Client: The target is a small secreted protein from Dikarya. Its site mixes oily side chains with polar and charged groups, so how does a binder cover the former without stranding the latter away from water?

Target sequence: MMMPFLQVMTFILPGAIATTAATSIPATLNITVVGARNNQSILECWSLEPGFESSTQPGIAGSASLSLGPVGGNATYTIVPAQFDGGIHNAPVRQWVTFLSGLAHITLPHSDDEVWILGGKRGTLLALDTADVSADGHYTEYPSNEVTVAMAVPLGDEEPAHRVLYQGACKATEVNF

Starting minibinder: GMSEEDKETLQFMKDQRELLKKEIEKVKKNGKGEDAEKYLKMLEMLLKQVKIYIKAYDSMFKD

Structure prediction before any mutation:
Amino acid sequence: MMMPFLQVMTFILPGAIATTAATSIPATLNITVVGARNNQSILECWSLEPGFESSTQPGIAGSASLSLGPVGGNATYTIVPAQFDGGIHNAPVRQWVTFLSGLAHITLPHSDDEVWILGGKRGTLLALDTADVSADGHYTEYPSNEVTVAMAVPLGDEEPAHRVLYQGACKATEVNF
Amino acid sequence: GMSEEDKETLQFMKDQRELLKKEIEKVKKNGKGEDAEKYLKMLEMLLKQVKIYIKAYDSMFKD
């Protein structure tokens, strides 16, 4: 009559679903960017340049890889509590942010553009809306009942080469692997 | 368009949402006491979570 408690708990962990599809390797890595224009934070979808190449590195030879460019500063590893409202803020430095697990939701004070970021393969973004280029920053909330785990890695001296695909966050089909 | 894997994931979450709704209704109708209240609270938290993940997943593939 009553469903087993364990069955219900087991099926609410979407990150645990294994992926076994034969997915074609995309030509480019496409990344959502929290950028700035006219002193306001914006969202864009970038295609990084150059795209993927077959690696010759031992251990991953034949795999698709690309360079994200130089990094610097101190990397951080953050565990955001469940049901956490980060409020409005700027990127502290220009940085990569990779969400390893959990759920982030970014909104903007001056646009209806938004992005939902599920931790995992689509969880990497580039945050460029530092206070010197964006007066207000962006909002982030973490509405999951689980913690959200993120790693942030500051950029080095150079921004990655790219082509802007469009305004707004990347559709998930732009990050399809 | 969505991969078959993405479609299966979304459908799985929608199926879980419906199962949770049914279980909540059953507990509200038949449950009594502190144990039933704790179980109901847990089910409502799980329903809220699966609804948020469905919303996020739908948004990720929206035009």
């Amino acid at each position: 009559m009553m469903m087993p408690f364990l069955q219900v708990m087991t099926f609410i962990l979407p990150g645990a679903i294994a992926t076994t599809a034969a997915t074609s390797i995309p030509a480019t890595l496409n990344i959502t960017v929290v950028g700035a224009r006219n002193n306001q934070s914006i969202l864009e979808c970038w295609s990084l340049e150059p795209g993927f190449e077959s690696s010759t590195q031992p251990g991953i030879a034949g795999s698709a890889s690309l360079s994200l460019g130089p990094v610097g500063g101190n990397a951080t590893y953050t565990i955001v509590p469940a049901q956490f409202d980060g409020g409005i803020h700027n990127a502290p430095v220009r940085q990569w942010v990779t969400f390893l697990s959990g759920l982030a939701h970014i909104t903007l004070p001056h646009s209806d553009d938004e992005v939902w970021i599920l931790g995992g393969k689509r969880g990497t973004l580039l945050a460029l809306d530092t206070a010197d280029v964006s007066a207000d920053g962006h909002y982030t909330e973490y509405p999951s009942n689980e913690v959200t785990v993120a790693m942030a890695v500051p950029l080095g001296d150079e921004e990655p080469a790219h082509r802007v695909l469009y305004q707004g966050a990347c559709k998930a089909t732009e990050v399809n692997f | 368009g969505m991969s078959e894997e993405d479609k299966e994931t979304l459908q799985f979450m929608k199926d879980q949402r419906e199962l949770l709704k049914k279980e909540i209704e059953k507990v509200k109708k038949n449950g009594k006491g502190e144990d039933a209240e704790k179980y109901l609270k847990m089910l409502e938290m799980l329903l809220k979570q699966v609804k948020i993940y469905i919303k996020a997943y739908d948004s990720m593939f929206k035009d």

Consultant: Each change tests that balance. All the structures and binding effects here are computed, not measured, and may be mistaken.

Client: What comes of changing the binder's Y to I at position 53 and F to R at position 61?

Consultant: Both sit in helix 2, with no assignable contacts because the starting design has no reliable placement on the target. The result is disfavored by the calculation. It cannot be placed either, so contacts offer no explanation. The start remains the working design.

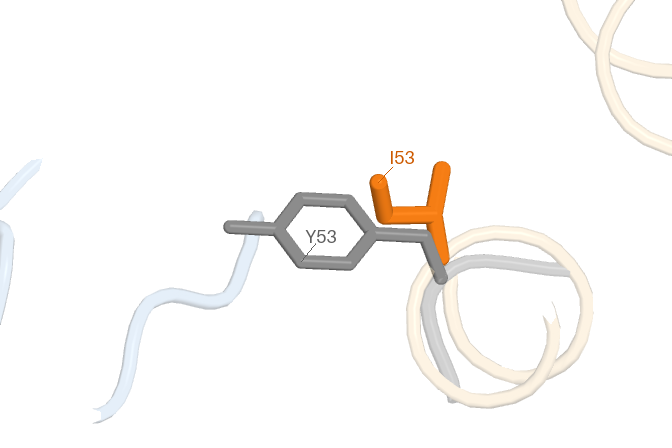
Y to I at position 53, with the old binder overlaid on the new pose, old side chain gray and new orange; target residues, otherwise blue, are too distant to appear. These views use one predicted model apiece and draw its polar contacts as dashes; some don't hold up in repeat predictions, and the text doesn't count them.

Client: And M to S at position 45 with K to Y at position 48?

Consultant: These helix 2 residues also lack known partners. This design is predicted to bind far more tightly and becomes the working design. S45 hydrogen-bonds to target N145 through both backbone and side chain. Y48 lies against target Q83 and N145 and hydrogen-bonds to the P143 backbone. Together they probably anchor the helix, though neither can be credited alone.

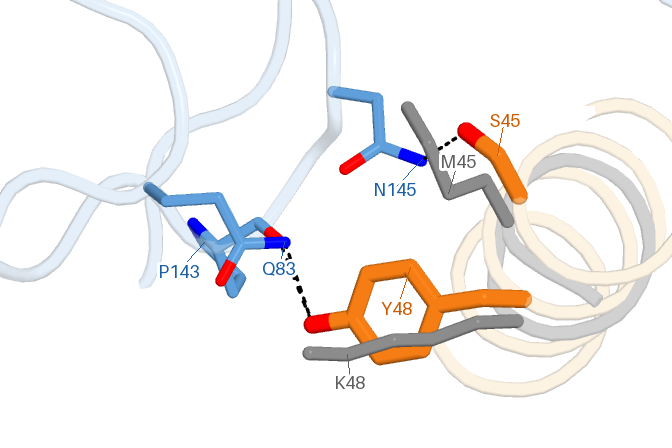
M to S at position 45 and K to Y at position 48, with target Q83, P143 and N145.

Client: What about Q to F at position 16 and V to L at position 50?

Consultant: Q16, in helix 1, rests against target F11; V50, in helix 2, has no lasting partner. The design is expected to be a weaker binder. F16 meets target M9 and L13, and L50 grazes L13. Binder E5 loses its salt bridge to target K121, and binder I52 leaves target L103 and W116, which may outweigh the new hydrophobic contacts.

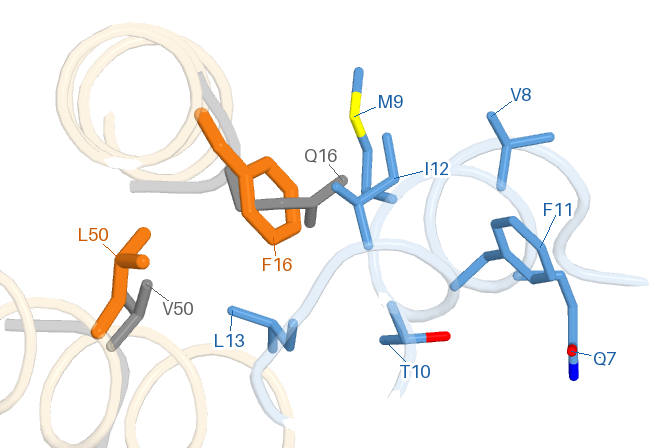
Q to F at position 16 and V to L at position 50, with target M9, F11 and L13.

Client: Y to K at position 48, Q to D at position 49 and Y to K at position 53?

Consultant: Y48 holds target Q83, P143 and N145, and Q49 bonds to the N145 backbone. Y53 covers target P14, L103 and L118 and hydrogen-bonds to E146. This combination is predicted to bind more weakly. The binder shifts: K48 has no stable contact, D49 keeps the backbone bond, and K53 pairs with target E146. That salt bridge seemingly cannot replace the aromatic packing.

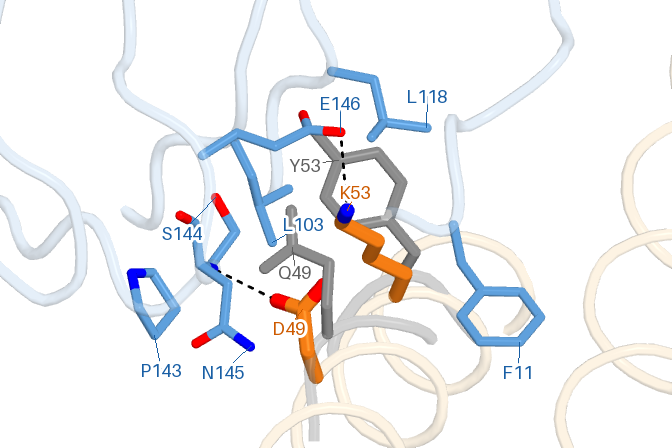
Q to D at position 49 and Y to K at position 53, with target L103, L118, N145 and E146.

Client: How about I to M at position 52, K to V at position 55 and K to Q at position 62?

Consultant: I52 nestles among target L103, W116, P143 and S144, K55 lies along W116, and the binder's loop residue K62 brushes target K171. The calculation strongly disfavors the design, leaving no dependable pose. Disturbed packing around W116 is a plausible cause.

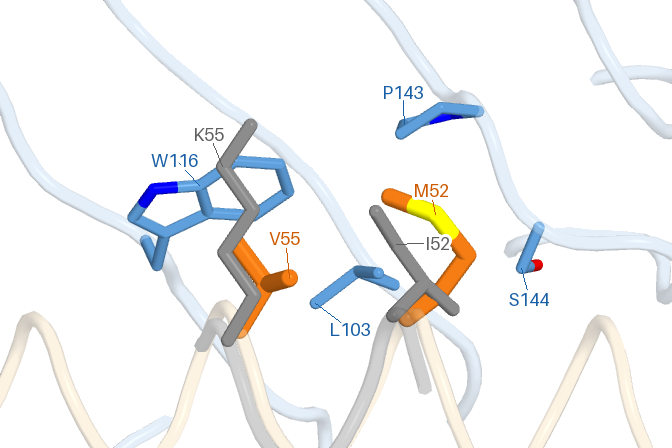
I to M at position 52 and K to V at position 55, with target L103, W116, P143 and S144.

Client: D to N at position 6, L to V at position 46 and Y to L at position 48?

Consultant: D6, in helix 1, forms a salt bridge with target R122, L46 has no regular partner, and Y48 engages target Q83, P143 and N145. A much weaker binder is expected. Its placement is uncertain, perhaps because both a charge pair and the tyrosine's contacts are removed.

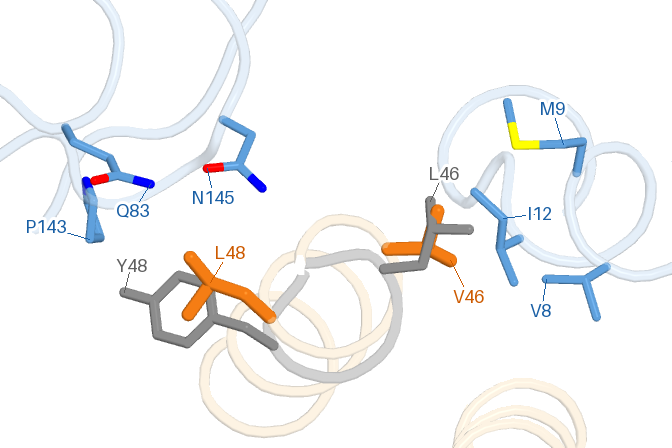
L to V at position 46 and Y to L at position 48, with target I12, Q83, P143 and N145.

Client: What of Y to D at position 57 and S to D at position 59?

Consultant: Late in helix 2, Y57 skims target L118 and R122, while S59 contacts target W116. The pair is predicted to bind far more weakly, with no settled pose. Carboxylates may be costly beside these hydrophobic groups, and target E114 could repel D59.

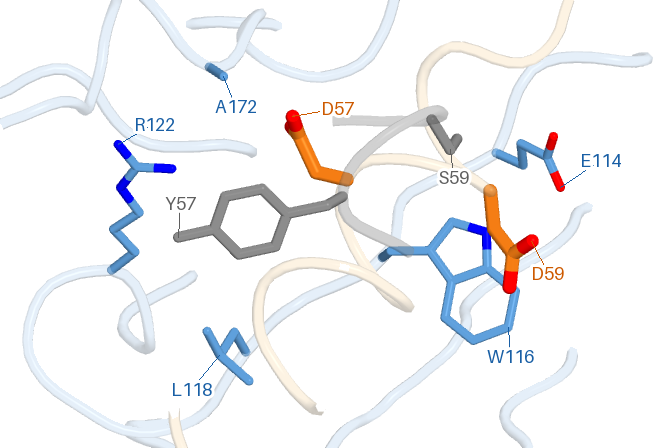
Y to D at position 57 and S to D at position 59, with target E114, W116, L118 and R122.

Client: And Y to I at position 53 alone?

Consultant: In the working design, this tyrosine reaches target P14, L103, L118 and E146. The change is heavily disfavored by the calculation. Isoleucine only grazes L118, and binder F12, Q49 and A56 lose contacts too. Hydrophobicity without the ring's reach appears insufficient.

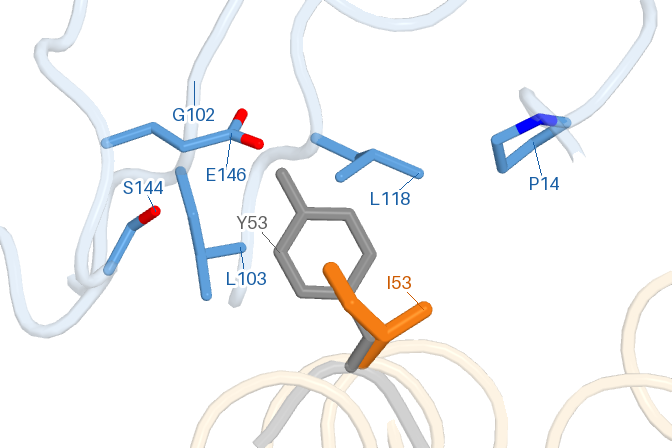
Y to I at position 53, with target P14, L103, L118 and E146.

Client: Q to V at position 16 and Y to W at position 39?

Consultant: Q16 touches target F11, and Y39, in helix 2, touches target M3. Weaker binding is predicted. V16 has no consistent contact, W39 meets target M2 instead, and binder I52 leaves target S144. The larger ring apparently fails to offset those losses.

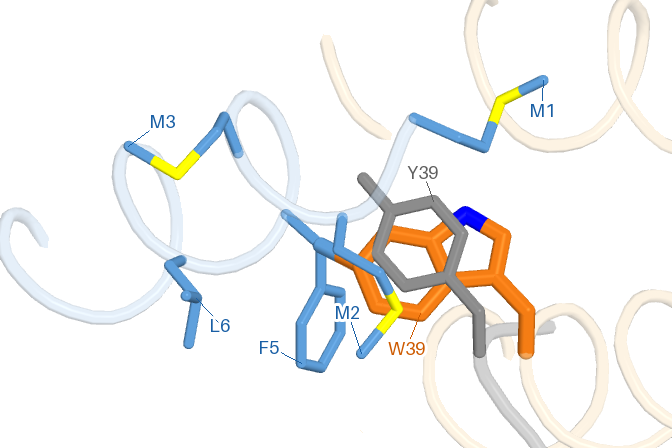
Y to W at position 39, with target M2 and M3.

Client: What does G to M at position 31 do?

Consultant: This loop glycine just reaches target M1. Predicted binding is about the same, so glycine stays. The methionine finds no steady partner, suggesting that this position contributes little.

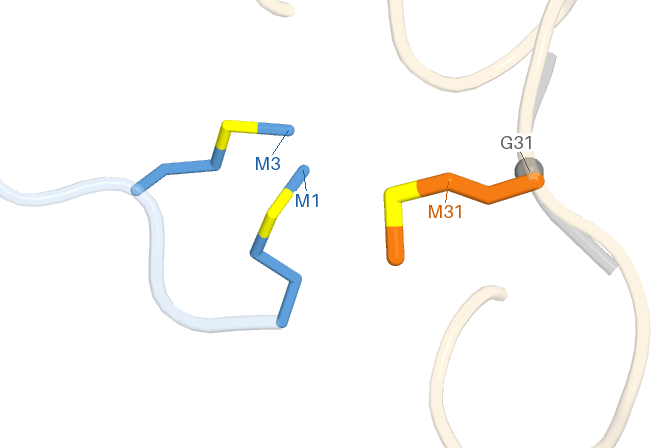
G to M at position 31, with target M1 and M3.

Client: Y to F at position 48?

Consultant: The tyrosine leans on target Q83 and N145 and bonds to the P143 backbone. The design is expected to be a weaker binder. Phenylalanine retains only the N145 contact. The missing hydroxyl probably both supplies the hydrogen bond and positions the ring.

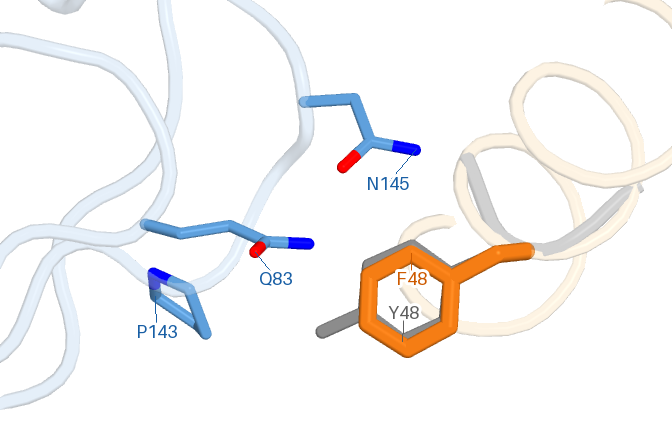
Y to F at position 48, with target Q83, P143 and N145.

Client: S to D at position 3, Y to N at position 48 and K to Q at position 55?

Consultant: S3, in a loop, brushes target N176; Y48 holds target Q83, P143 and N145; K55 flanks target W116. This design is predicted to bind much more weakly and has no trustworthy pose. Asparagine may be too short to replace tyrosine, though the other changes could contribute.

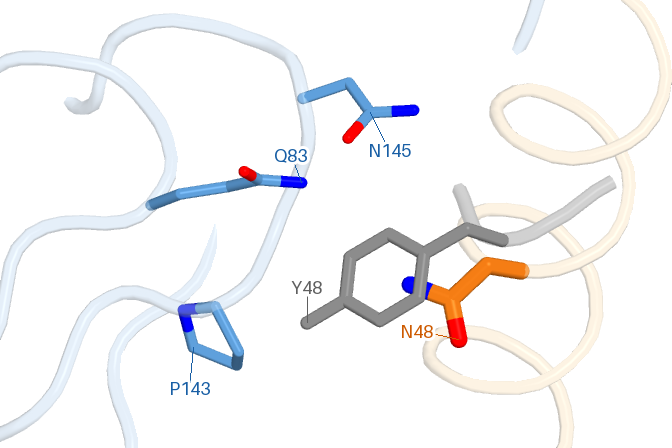
Y to N at position 48, with target Q83, P143 and N145.

Client: How about S to Y at position 45 and K to R at position 55?

Consultant: S45 hydrogen-bonds to target N145, and K55 contacts target W116. The calculation is essentially indifferent, so neither change is kept. Y45 preserves the backbone bond and trades the side-chain bond for packing, while R55 still lies against W116. These look like even exchanges.

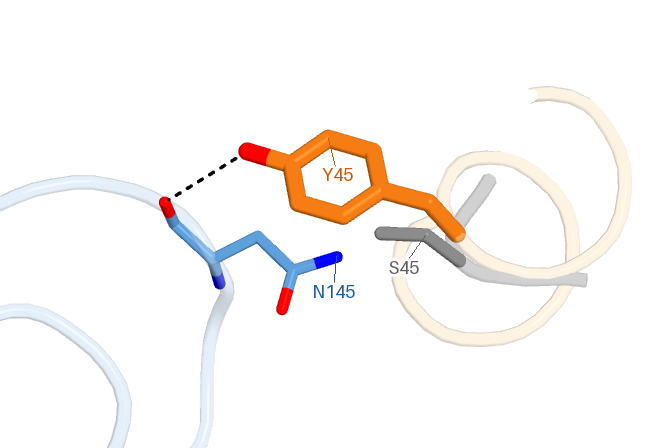
S to Y at position 45, with target N145.

Client: S to K at position 59?

Consultant: The serine sits against target W116. This change is favored by the calculation and enters the working design. Lysine keeps that contact and adds a salt bridge to target E114, so its long, positively tipped chain probably suits both neighbors. Binder M60 also gains contact with W116, although binder Y53 loses its bond to target E146.

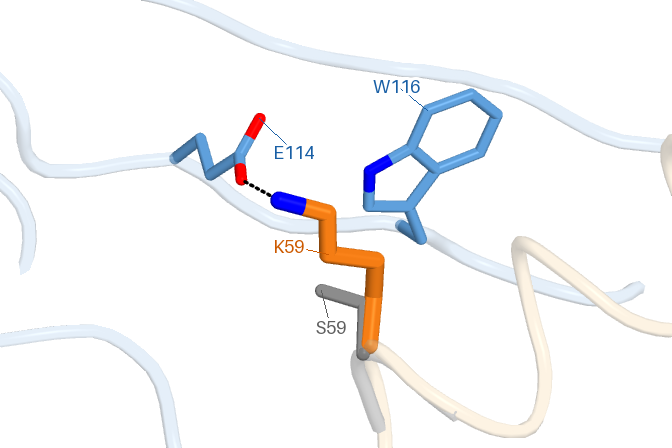
S to K at position 59, with target E114 and W116.

Client: L to N at position 46, Q to E at position 49 and K to A at position 62?

Consultant: L46 and K62 lightly touch target I12 and K171, respectively. Q49 contacts I12 and hydrogen-bonds to target S144 and the N145 backbone. The design is predicted to bind more tightly, and all three changes carry forward. E49 keeps both bonds, N46 grazes target M9, and A62 still brushes K171. These contacts do not explain the gain.

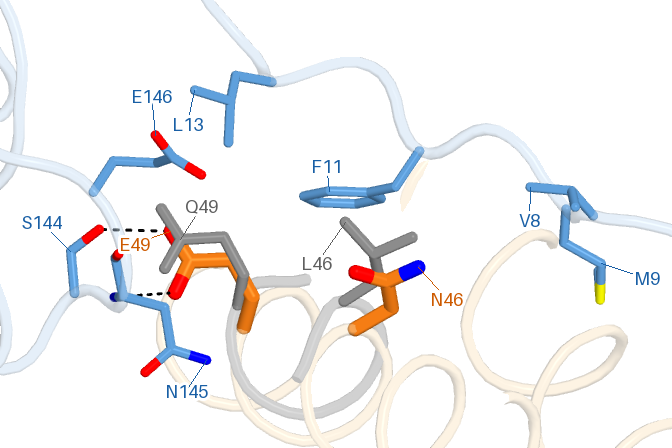
L to N at position 46 and Q to E at position 49, with target M9, S144 and N145.

Client: G to S at position 1, M to L at position 13 and E to K at position 44?

Consultant: The binder's terminal G1 skims target T173, while its helical M13 and E44 have no persistent partners. Expected binding is roughly unchanged, and the working design stands. S1 additionally brushes target N176, and the other two remain unengaged, which may be why little happens.

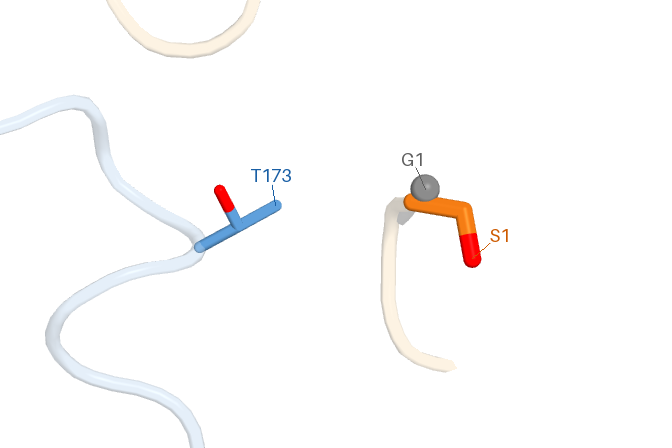
G to S at position 1, with target T173.

Client: Which design is best overall?

Consultant: The one carrying S45, N46, Y48, E49, K59 and A62, which is predicted to bind far more tightly than the start, with a confidently modelled interface.

Final sequence: GMSEEDKETLQFMKDQRELLKKEIEKVKKNGKGEDAEKYLKMLESNLYEVKIYIKAYDKMFAD

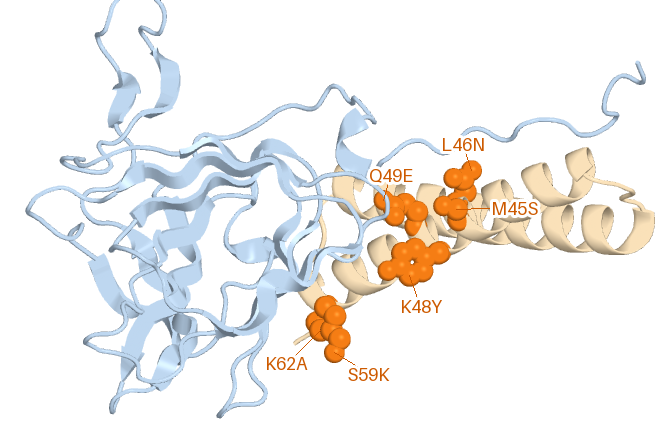
The final complex, target pale blue and binder pale orange, with changed side chains as orange spheres.

Client: So what does this target want?

Consultant: The predictions favor a helix 2 that joins polar anchoring to hydrophobic cover. Binder positions 45, 48 and 49 hydrogen-bond to the target's P143 to N145 loop, with tyrosine preferred at 48. Binder I52, Y53, A56 and M60 cover target L103, W116 and L118, with a large ring preferred at 53. Long, positive side chains at 55 and 59 flank W116, the latter pairing with target E114. From helix 1, acidic E5 and D6 meet target K121 and R122.

The predictions disfavor replacing the tyrosine at 48 or 53, making 57 and 59 both acidic, and combinations that loosen the packing of binder I52.